Scientist: The target is sorting nexin-3 from Nosema, possibly just one domain of it. Sorting nexins help sort membrane proteins inside cells. The binder is a 71-residue minibinder.
Target sequence: MNILLETSISKTFCKNNKYTLYEIVCITNLPTKKNCFFKVHKRYSDFYVLHGKIKMHLKNLPPFPKKKYFKMDYSTITERMIMFDGYLRYLCHMVISNNITDECKALITSFLNIDSISLDK
Starting binder sequence: NEEEEEIREILRKLMIILAEILEEEEGKEPELKSVPEEIKEELKNPEAKKLLVEILKGKIEEYAEMILKLN

The predicted pose of the binder on its target:
Amino acid sequence: MNILLETSISKTFCKNNKYTLYEIVCITNLPTKKNCFFKVHKRYSDFYVLHGKIKMHLKNLPPFPKKKYFKMDYSTITERMIMFDGYLRYLCHMVISNNITDECKALITSFLNIDSISLDK
Amino acid sequence: NEEEEEIREILRKLMIILAEILEEEEGKEPELKSVPEEIKEELKNPEAKKLLVEILKGKIEEYAEMILKLN
């Protein structure tokens, strides 16, 4: 069975004047609790945690944006949005290729709020 | 391959356009950054908006099916 998993990030929100949320629009034929077309909101630290875990499984990851103390800078937010968009596209490619471990697939699909009932076969 | 990636890029653009249009239905004021200005006026008509949403959903399904068949 061929896997459909596509993401795109084009929008951000400022949550409580404290941090940026990146809006991920997703379409997939993987099992989900609601529907195959949905949105997920994640902040820099969510990506940072995912990256730390993924590094243990994948060696050739796209560039990851560095931590910064002043997160209200619009140019930083725009740069991060572009980098996270490309980062997730790479991860989605790895999910559909079946060339990664089931644990790595589960980390990626869990990040996207996709049901992890079965990722094998 | 280049054909599959072109199809994926179109799908991603359609996904963003639909997501922007559906924000208004969620009770939010949509920015519609990816929607052409001419189409923004049509979105003020509820009947035209419903038709556009259905057309976009159909196109998304069409491109998703193309991707699945190429693999």
What does the site look like?

Colleague: It is a nonpolar patch ringed by charge. Target strands supply Val25, Cys26, Ile27 and Phe37, with Glu6, Lys11, Glu23 and Lys39 around them. Arg89 comes from a helix, and Asn2, Leu4 and Ser10 from loops. Binder helix 1 covers most of this, while helix 3 reaches Asn2 and Leu4. Both the structures and the outcomes we discuss are computed, from predicted complexes scored at the interface, not measured.

Scientist: Start with binder Glu23, on helix 1. It forms salt bridges with target Lys11 and Lys39, though target Glu23 sits close by with the same charge. Suppose E23I were introduced into the binder. What would happen to its binding?

Colleague: It would probably weaken, by a wide margin, so the starting design remains the incumbent. The model finds no binding position it trusts. Isoleucine has no charge, so it can't replace those salt bridges, which may be the reason.

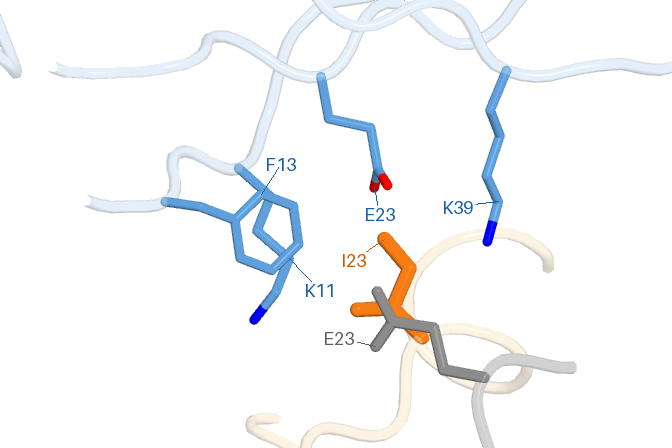
E23I, with the old side chain in gray, the new one in orange and target residues Lys11, Phe13, Glu23 and Lys39 in blue. Here and below, any dashes link polar atoms that lie close in one sampled model; the discussion ignores those that don't recur across predictions.

Scientist: The next step pairs E6L with L68E. Binder Glu6, on helix 1, has no steady target contact. Leu68, on helix 3, lies against target Asn2 and Leu4, and its backbone hydrogen-bonds to Asn2. Is the interaction likely to be reinforced by this pair?

Colleague: No, likely undermined, and severely. The incumbent stays. Neither new residue gets a reliable placement. A charged glutamate is probably a poor partner for target Leu4, but the two mutations come together, so the blame can't be assigned.

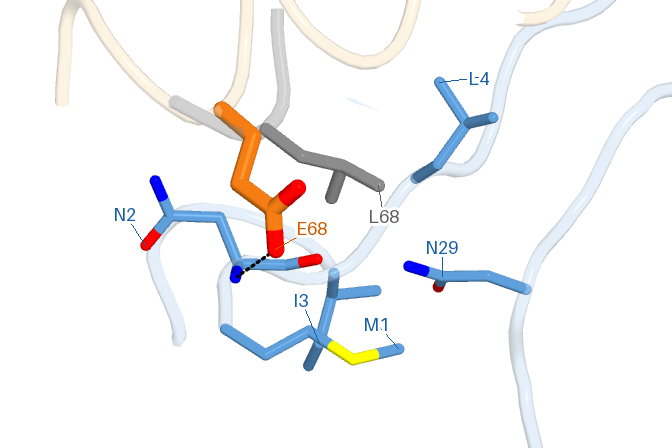
L68E, shown with target residues Met1, Asn2, Ile3, Leu4 and Asn29.

Scientist: Now R12Y with E23R, both on helix 1. Binder Arg12 forms a salt bridge with target Glu6 and touches Ser8 and Arg89, the latter a like charge. Glu23 has the lysine salt bridges we covered. Tag the double variant: better, worse or tie?

Colleague: Worse, by a large predicted margin, so the incumbent is unchanged. Again the model commits to no pose. Tyrosine can't form the salt bridge to target Glu6, a plausible cause, but this step alone doesn't separate the two mutations.

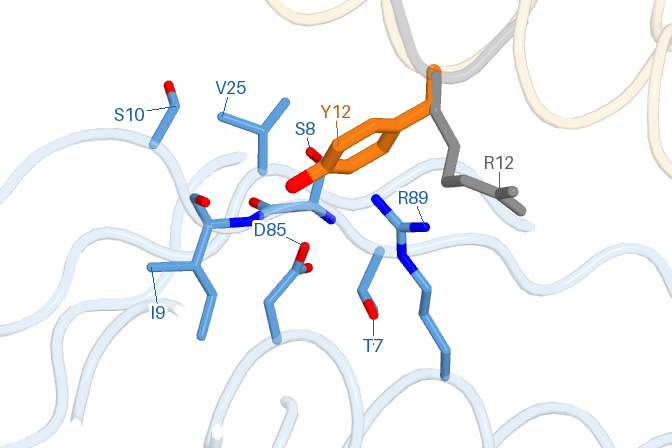
R12Y, laid onto the earlier design's pose, with target residues Thr7, Ser8, Ile9, Ser10, Val25, Asp85 and Arg89.

Scientist: Then take E23R alone, replacing the same lysine-facing glutamate. Is this variant worse at binding the target than the incumbent?

Colleague: No, it is predicted to be better, and it becomes the incumbent. Arg23 now forms a salt bridge with target Glu23 and still rests on Lys11, despite the like charges of Lys11 and Lys39. Binder Glu31 gains a salt bridge to Lys11, Met15 reaches Thr7, and Asn71 loses its packing on Asn2. The likely gain is that arginine answers the target's glutamate. It also suggests that R12Y was the damaging half of the previous pair.

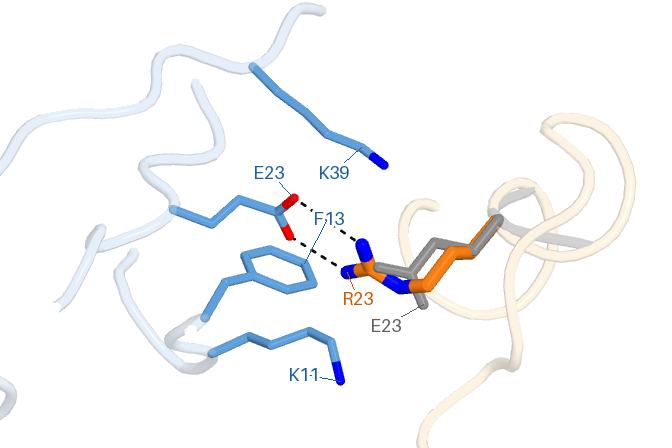
E23R, with target residues Lys11, Phe13, Glu23 and Lys39.

Scientist: Next, R8K plus I21V, both on helix 1. Binder Arg8 packs against target Glu6 and forms a salt bridge with it; Ile21 has no steady target contact. Suppose both were introduced. What would happen to binding?

Colleague: It would likely improve, so both mutations are carried forward. Lys8 keeps the contact and salt bridge with Glu6, and Val21 still touches nothing steadily. Elsewhere, binder Glu9 gains a salt bridge with target Arg89, while Glu26 loses one with Lys39 and Ala64 loses its packing on Leu4. These mixed changes don't clearly explain the gain, nor which mutation earns it.

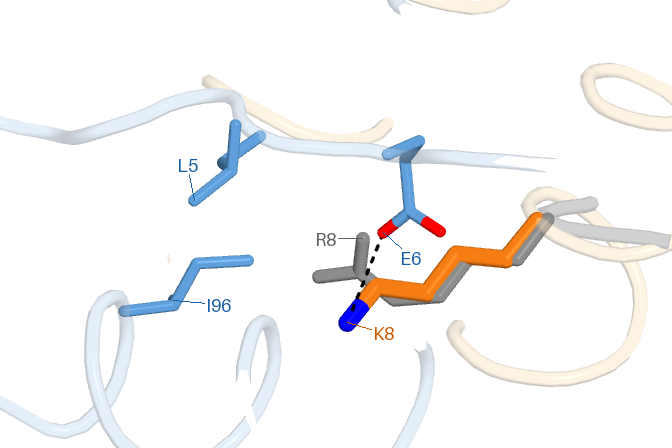
R8K, with target residues Leu5, Glu6 and Ile96.

Scientist: Binder Met15 sits mid-helix 1 over the nonpolar patch, touching target Glu6, Thr7, Val25, Cys26, Ile27 and Phe37. Is the interaction likely to be reinforced by M15I?

Colleague: No, likely undermined, and badly. The incumbent holds. The predicted pose is no longer dependable. Isoleucine is nonpolar too, but shorter and branched, so it may not fill the same space.

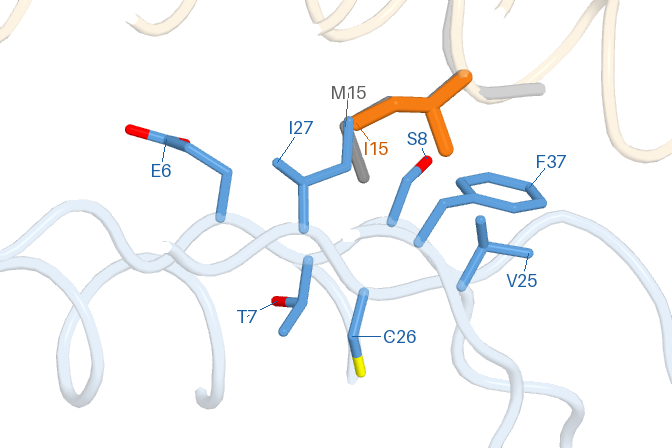
M15I, with target residues Glu6, Thr7, Ser8, Val25, Cys26, Ile27 and Phe37.

Scientist: One turn along helix 1, binder Ala19 packs against target Val25. Tag the A19R variant: better, worse or tie?

Colleague: Worse, again by a large predicted margin; the incumbent stays. No trustworthy pose emerges. A long, charged side chain probably suits neither the space nor the nonpolar valine that alanine faces.

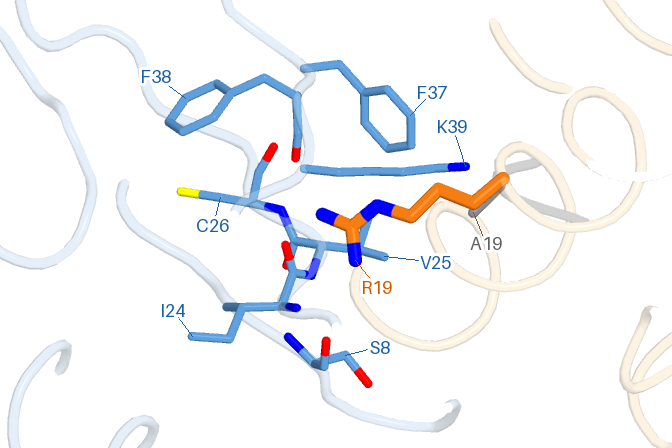
A19R, laid onto the earlier design's pose, with target residues Ser8, Ile24, Val25, Cys26, Phe37, Phe38 and Lys39.

Scientist: At the binder's far end, Asn71 sits in a loop and only grazes target Asn2 and Ile96. Is the N71M variant worse at binding than the incumbent?

Colleague: Yes, it is predicted to be worse, though not drastically, and it is not kept. Met71 actually packs more firmly on both Asn2 and Ile96, so the contacts don't explain the loss.

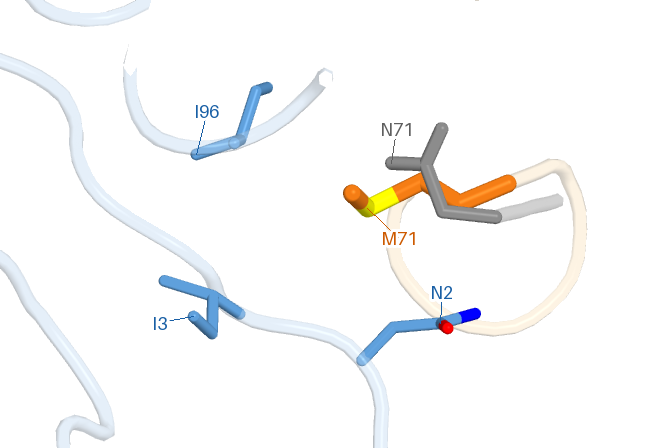
N71M, with target residues Asn2, Ile3 and Ile96.

Scientist: Binder Glu20, on helix 1, sits near target Glu23, a like charge. Suppose E20R were introduced. What would happen to binding?

Colleague: It would probably weaken greatly, so the incumbent stays. The model can't place the variant with confidence. On charge alone, arginine near target Glu23 looks favorable, so the contacts leave this result unexplained.

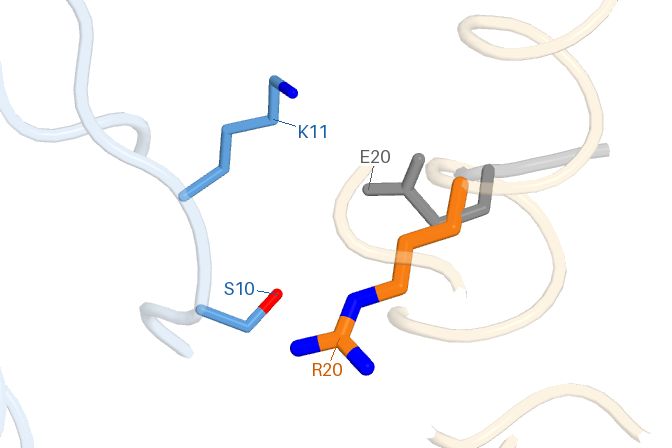
E20R, laid onto the earlier design's pose, with target residues Ser10 and Lys11.

Scientist: Now E9Q with I67H. Binder Glu9, on helix 1, holds the salt bridge with target Arg89; Ile67, on helix 3, packs on Leu4. Is the interaction likely to be reinforced?

Colleague: No, likely undermined, by a wide margin. Neither mutation is retained, and no convincing pose appears. Neutral glutamine can't form a salt bridge, and histidine is more polar than isoleucine beside Leu4. Either could contribute; the pair doesn't say which.

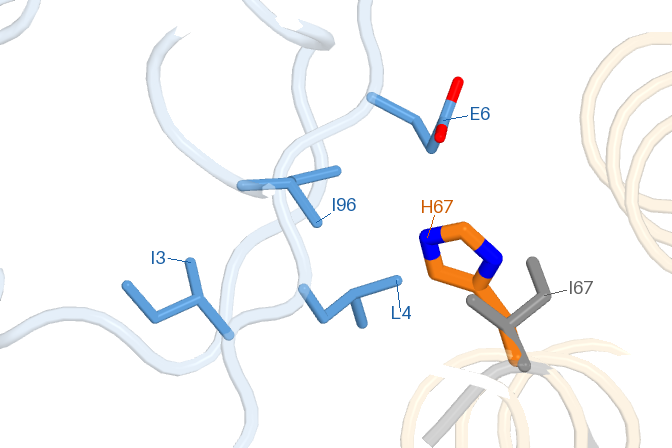
I67H, laid onto the earlier design's pose, with target residues Ile3, Leu4, Glu6 and Ile96.

Scientist: Another pair, L11V and L68T. Binder Leu11, on helix 1, packs on target Glu6. Leu68 still covers Asn2 and Leu4, with its backbone hydrogen bond to Asn2. Tag this variant: better, worse or tie?

Colleague: Worse, and far worse by prediction; the incumbent remains. The binding position becomes uncertain. Both replacements are smaller, and threonine is more polar too, so lost nonpolar cover is a fair guess, with the shares unknown.

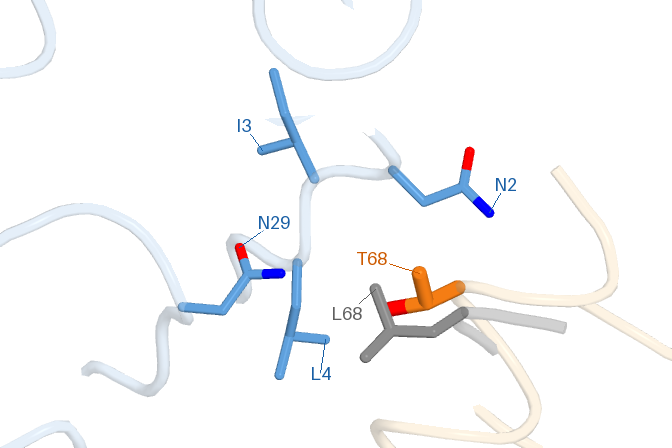
L68T, laid onto the earlier design's pose, with target residues Asn2, Ile3, Leu4 and Asn29.

Scientist: Binder Ile16, on helix 1, packs on target Ser8, Ser10 and Val25. Is the I16W variant worse at binding than the incumbent?

Colleague: Yes, it is predicted to be much worse, and it is dropped. Trp16 gains a hydrogen bond to Ser10 but no longer touches Ser8 or Val25. Binder Met15 loses Glu6 and Thr7, and Ala19 loses Val25. New salt bridges, from binder Glu20 to Lys11 and Glu26 to Lys39, don't compensate. Tryptophan's bulk probably disturbs its neighbors' packing.

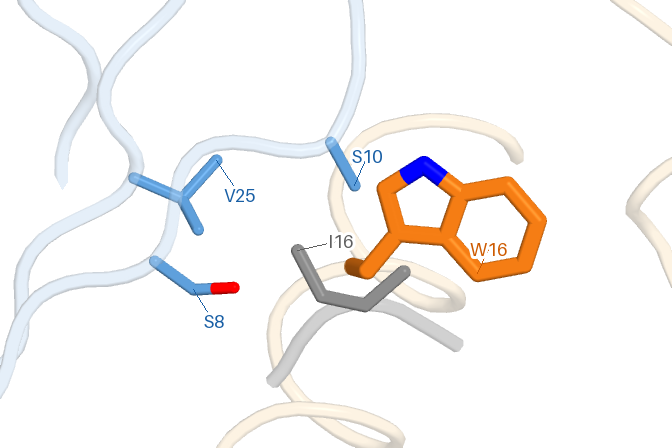
I16W, with target residues Ser8, Ser10 and Val25.

Scientist: Next, M15Q with L68Q. Met15 still spans the nonpolar patch, and Leu68 still sits on Asn2 and Leu4. Suppose both were introduced. What would happen?

Colleague: Binding would probably weaken, severely, leaving the incumbent in place. The model offers no pose worth trusting. Glutamine puts a polar group where both sites present nonpolar side chains, a likely problem, though the mutations aren't separated.

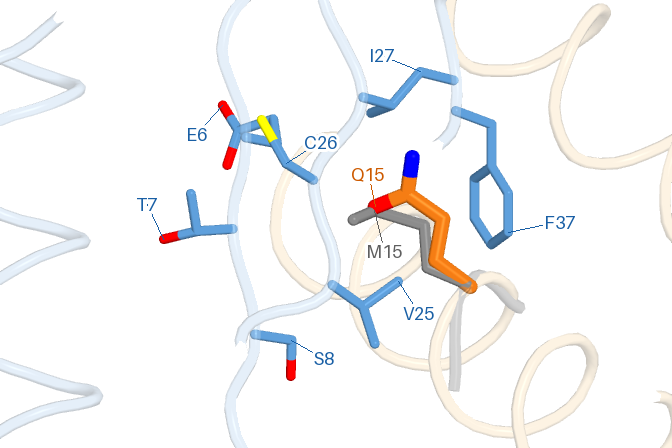
M15Q, laid onto the earlier design's pose, with target residues Glu6, Thr7, Ser8, Val25, Cys26, Ile27 and Phe37.

Scientist: Binder Ser34 lies in a loop with no steady target contact. Is the interaction likely to be reinforced by S34N?

Colleague: Yes, likely reinforced, and S34N joins the incumbent. Asn34's side chain hydrogen-bonds to target Ser10, including its backbone. Binder Glu20 also no longer sits close to target Glu23. Asparagine's larger polar side chain probably supplies the contact that serine lacks.

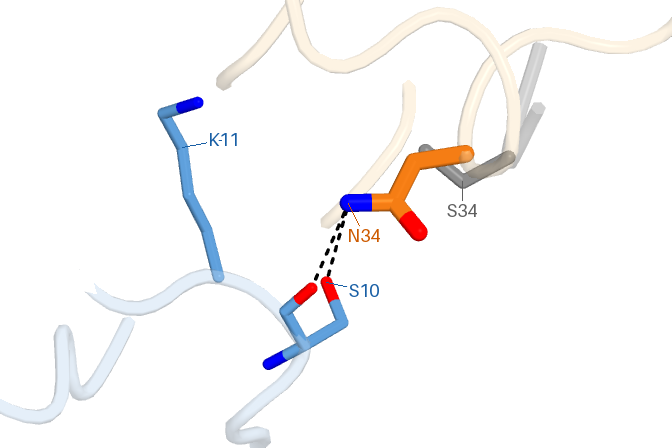
S34N, with target residues Ser10 and Lys11.

Scientist: Binder Ala64, on helix 3, just brushes target Leu4. Tag the A64L variant: better, worse or tie?

Colleague: Worse, by a large predicted margin, so alanine stays. The pose can't be relied on. Leucine suits a nonpolar neighbor in polarity, so its extra size is the likelier trouble.

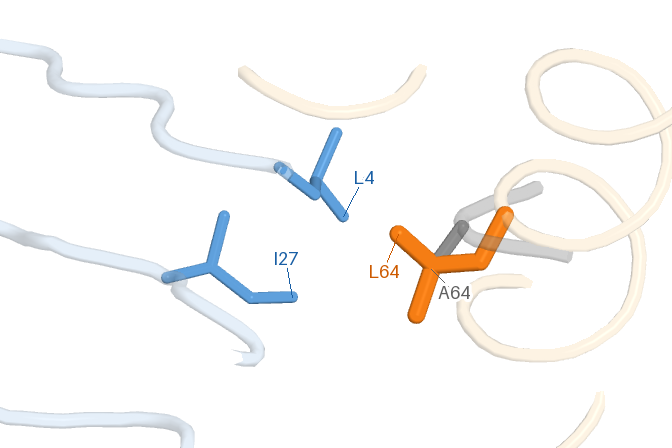
A64L, with target residues Leu4 and Ile27.

Scientist: Binder Lys33, in a loop, makes only faint contact with target Ser10, Tyr74 and Met81. Is the K33N variant worse than the incumbent?

Colleague: No, it is predicted to be about equivalent, so the incumbent is kept unchanged. Asn33 has no steady target contact, while binder Arg12 picks up Ser8. Lysine was contributing little here, so little is lost.

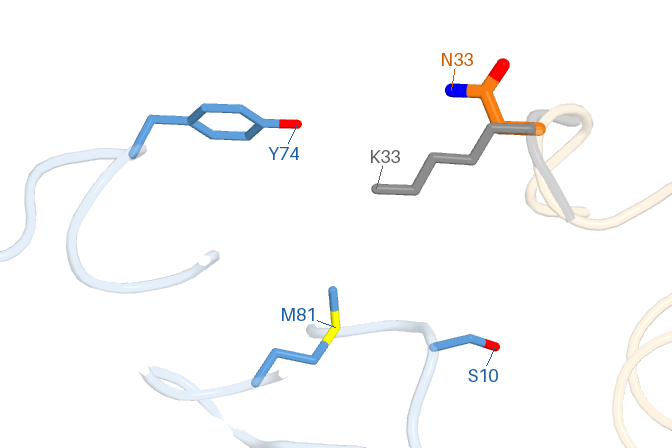
K33N, with target residues Ser10, Tyr74 and Met81.

Scientist: Back to binder Ala64 and its light touch on Leu4. Suppose A64R were introduced. What would happen to binding?

Colleague: It would probably weaken greatly, and the incumbent stands. Arg64 does pack on target Leu4, Ile27 and Cys36, but binder Leu11 and Met15 lose Glu6, and Ala19 loses Val25. As with leucine, the larger side chain probably disturbs the fit.

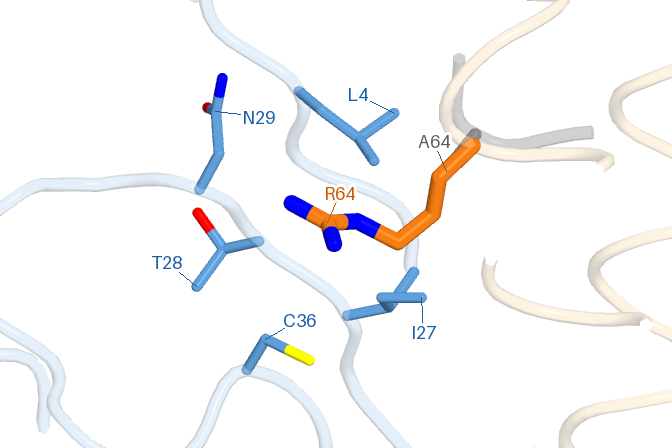
A64R, with target residues Leu4, Ile27, Thr28, Asn29 and Cys36.

Scientist: So which design finishes best?

Colleague: The one carrying R8K, I21V, E23R and S34N, predicted to be far better than the start. Whether it really binds is unknown.
Final binder sequence: NEEEEEIKEILRKLMIILAEVLREEEGKEPELKNVPEEIKEELKNPEAKKLLVEILKGKIEEYAEMILKLN

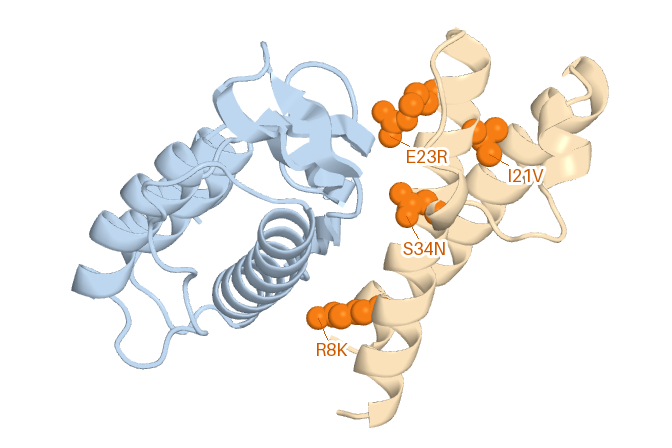
The whole final complex, with the target in pale blue, the binder in pale orange and the side chains that differ from the start as orange spheres.

Scientist: What does this target want from a binder?

Colleague: The predictions favor a helix 1 that fits the nonpolar patch closely. Keep methionine at 15, isoleucine at 16 and small alanine at 19; shorter, polar or bulky replacements there fare badly. Around that core, match charges: a positive residue at 8 and at 12 for target Glu6, and arginine at 23 for target Glu23. Glutamate at 9 pairs with Arg89, though it was only tested alongside another mutation. In the loop, asparagine at 34 reaches Ser10, while position 33 looks tolerant.

On helix 3, keep alanine at 64, since both larger residues are predicted to hurt. Nonpolar residues at 67 and 68 look right for Leu4, but every test there came with a second mutation, so that lesson is less certain. And don't count contacts alone: N71M and A64R both add some, and both are predicted to lose.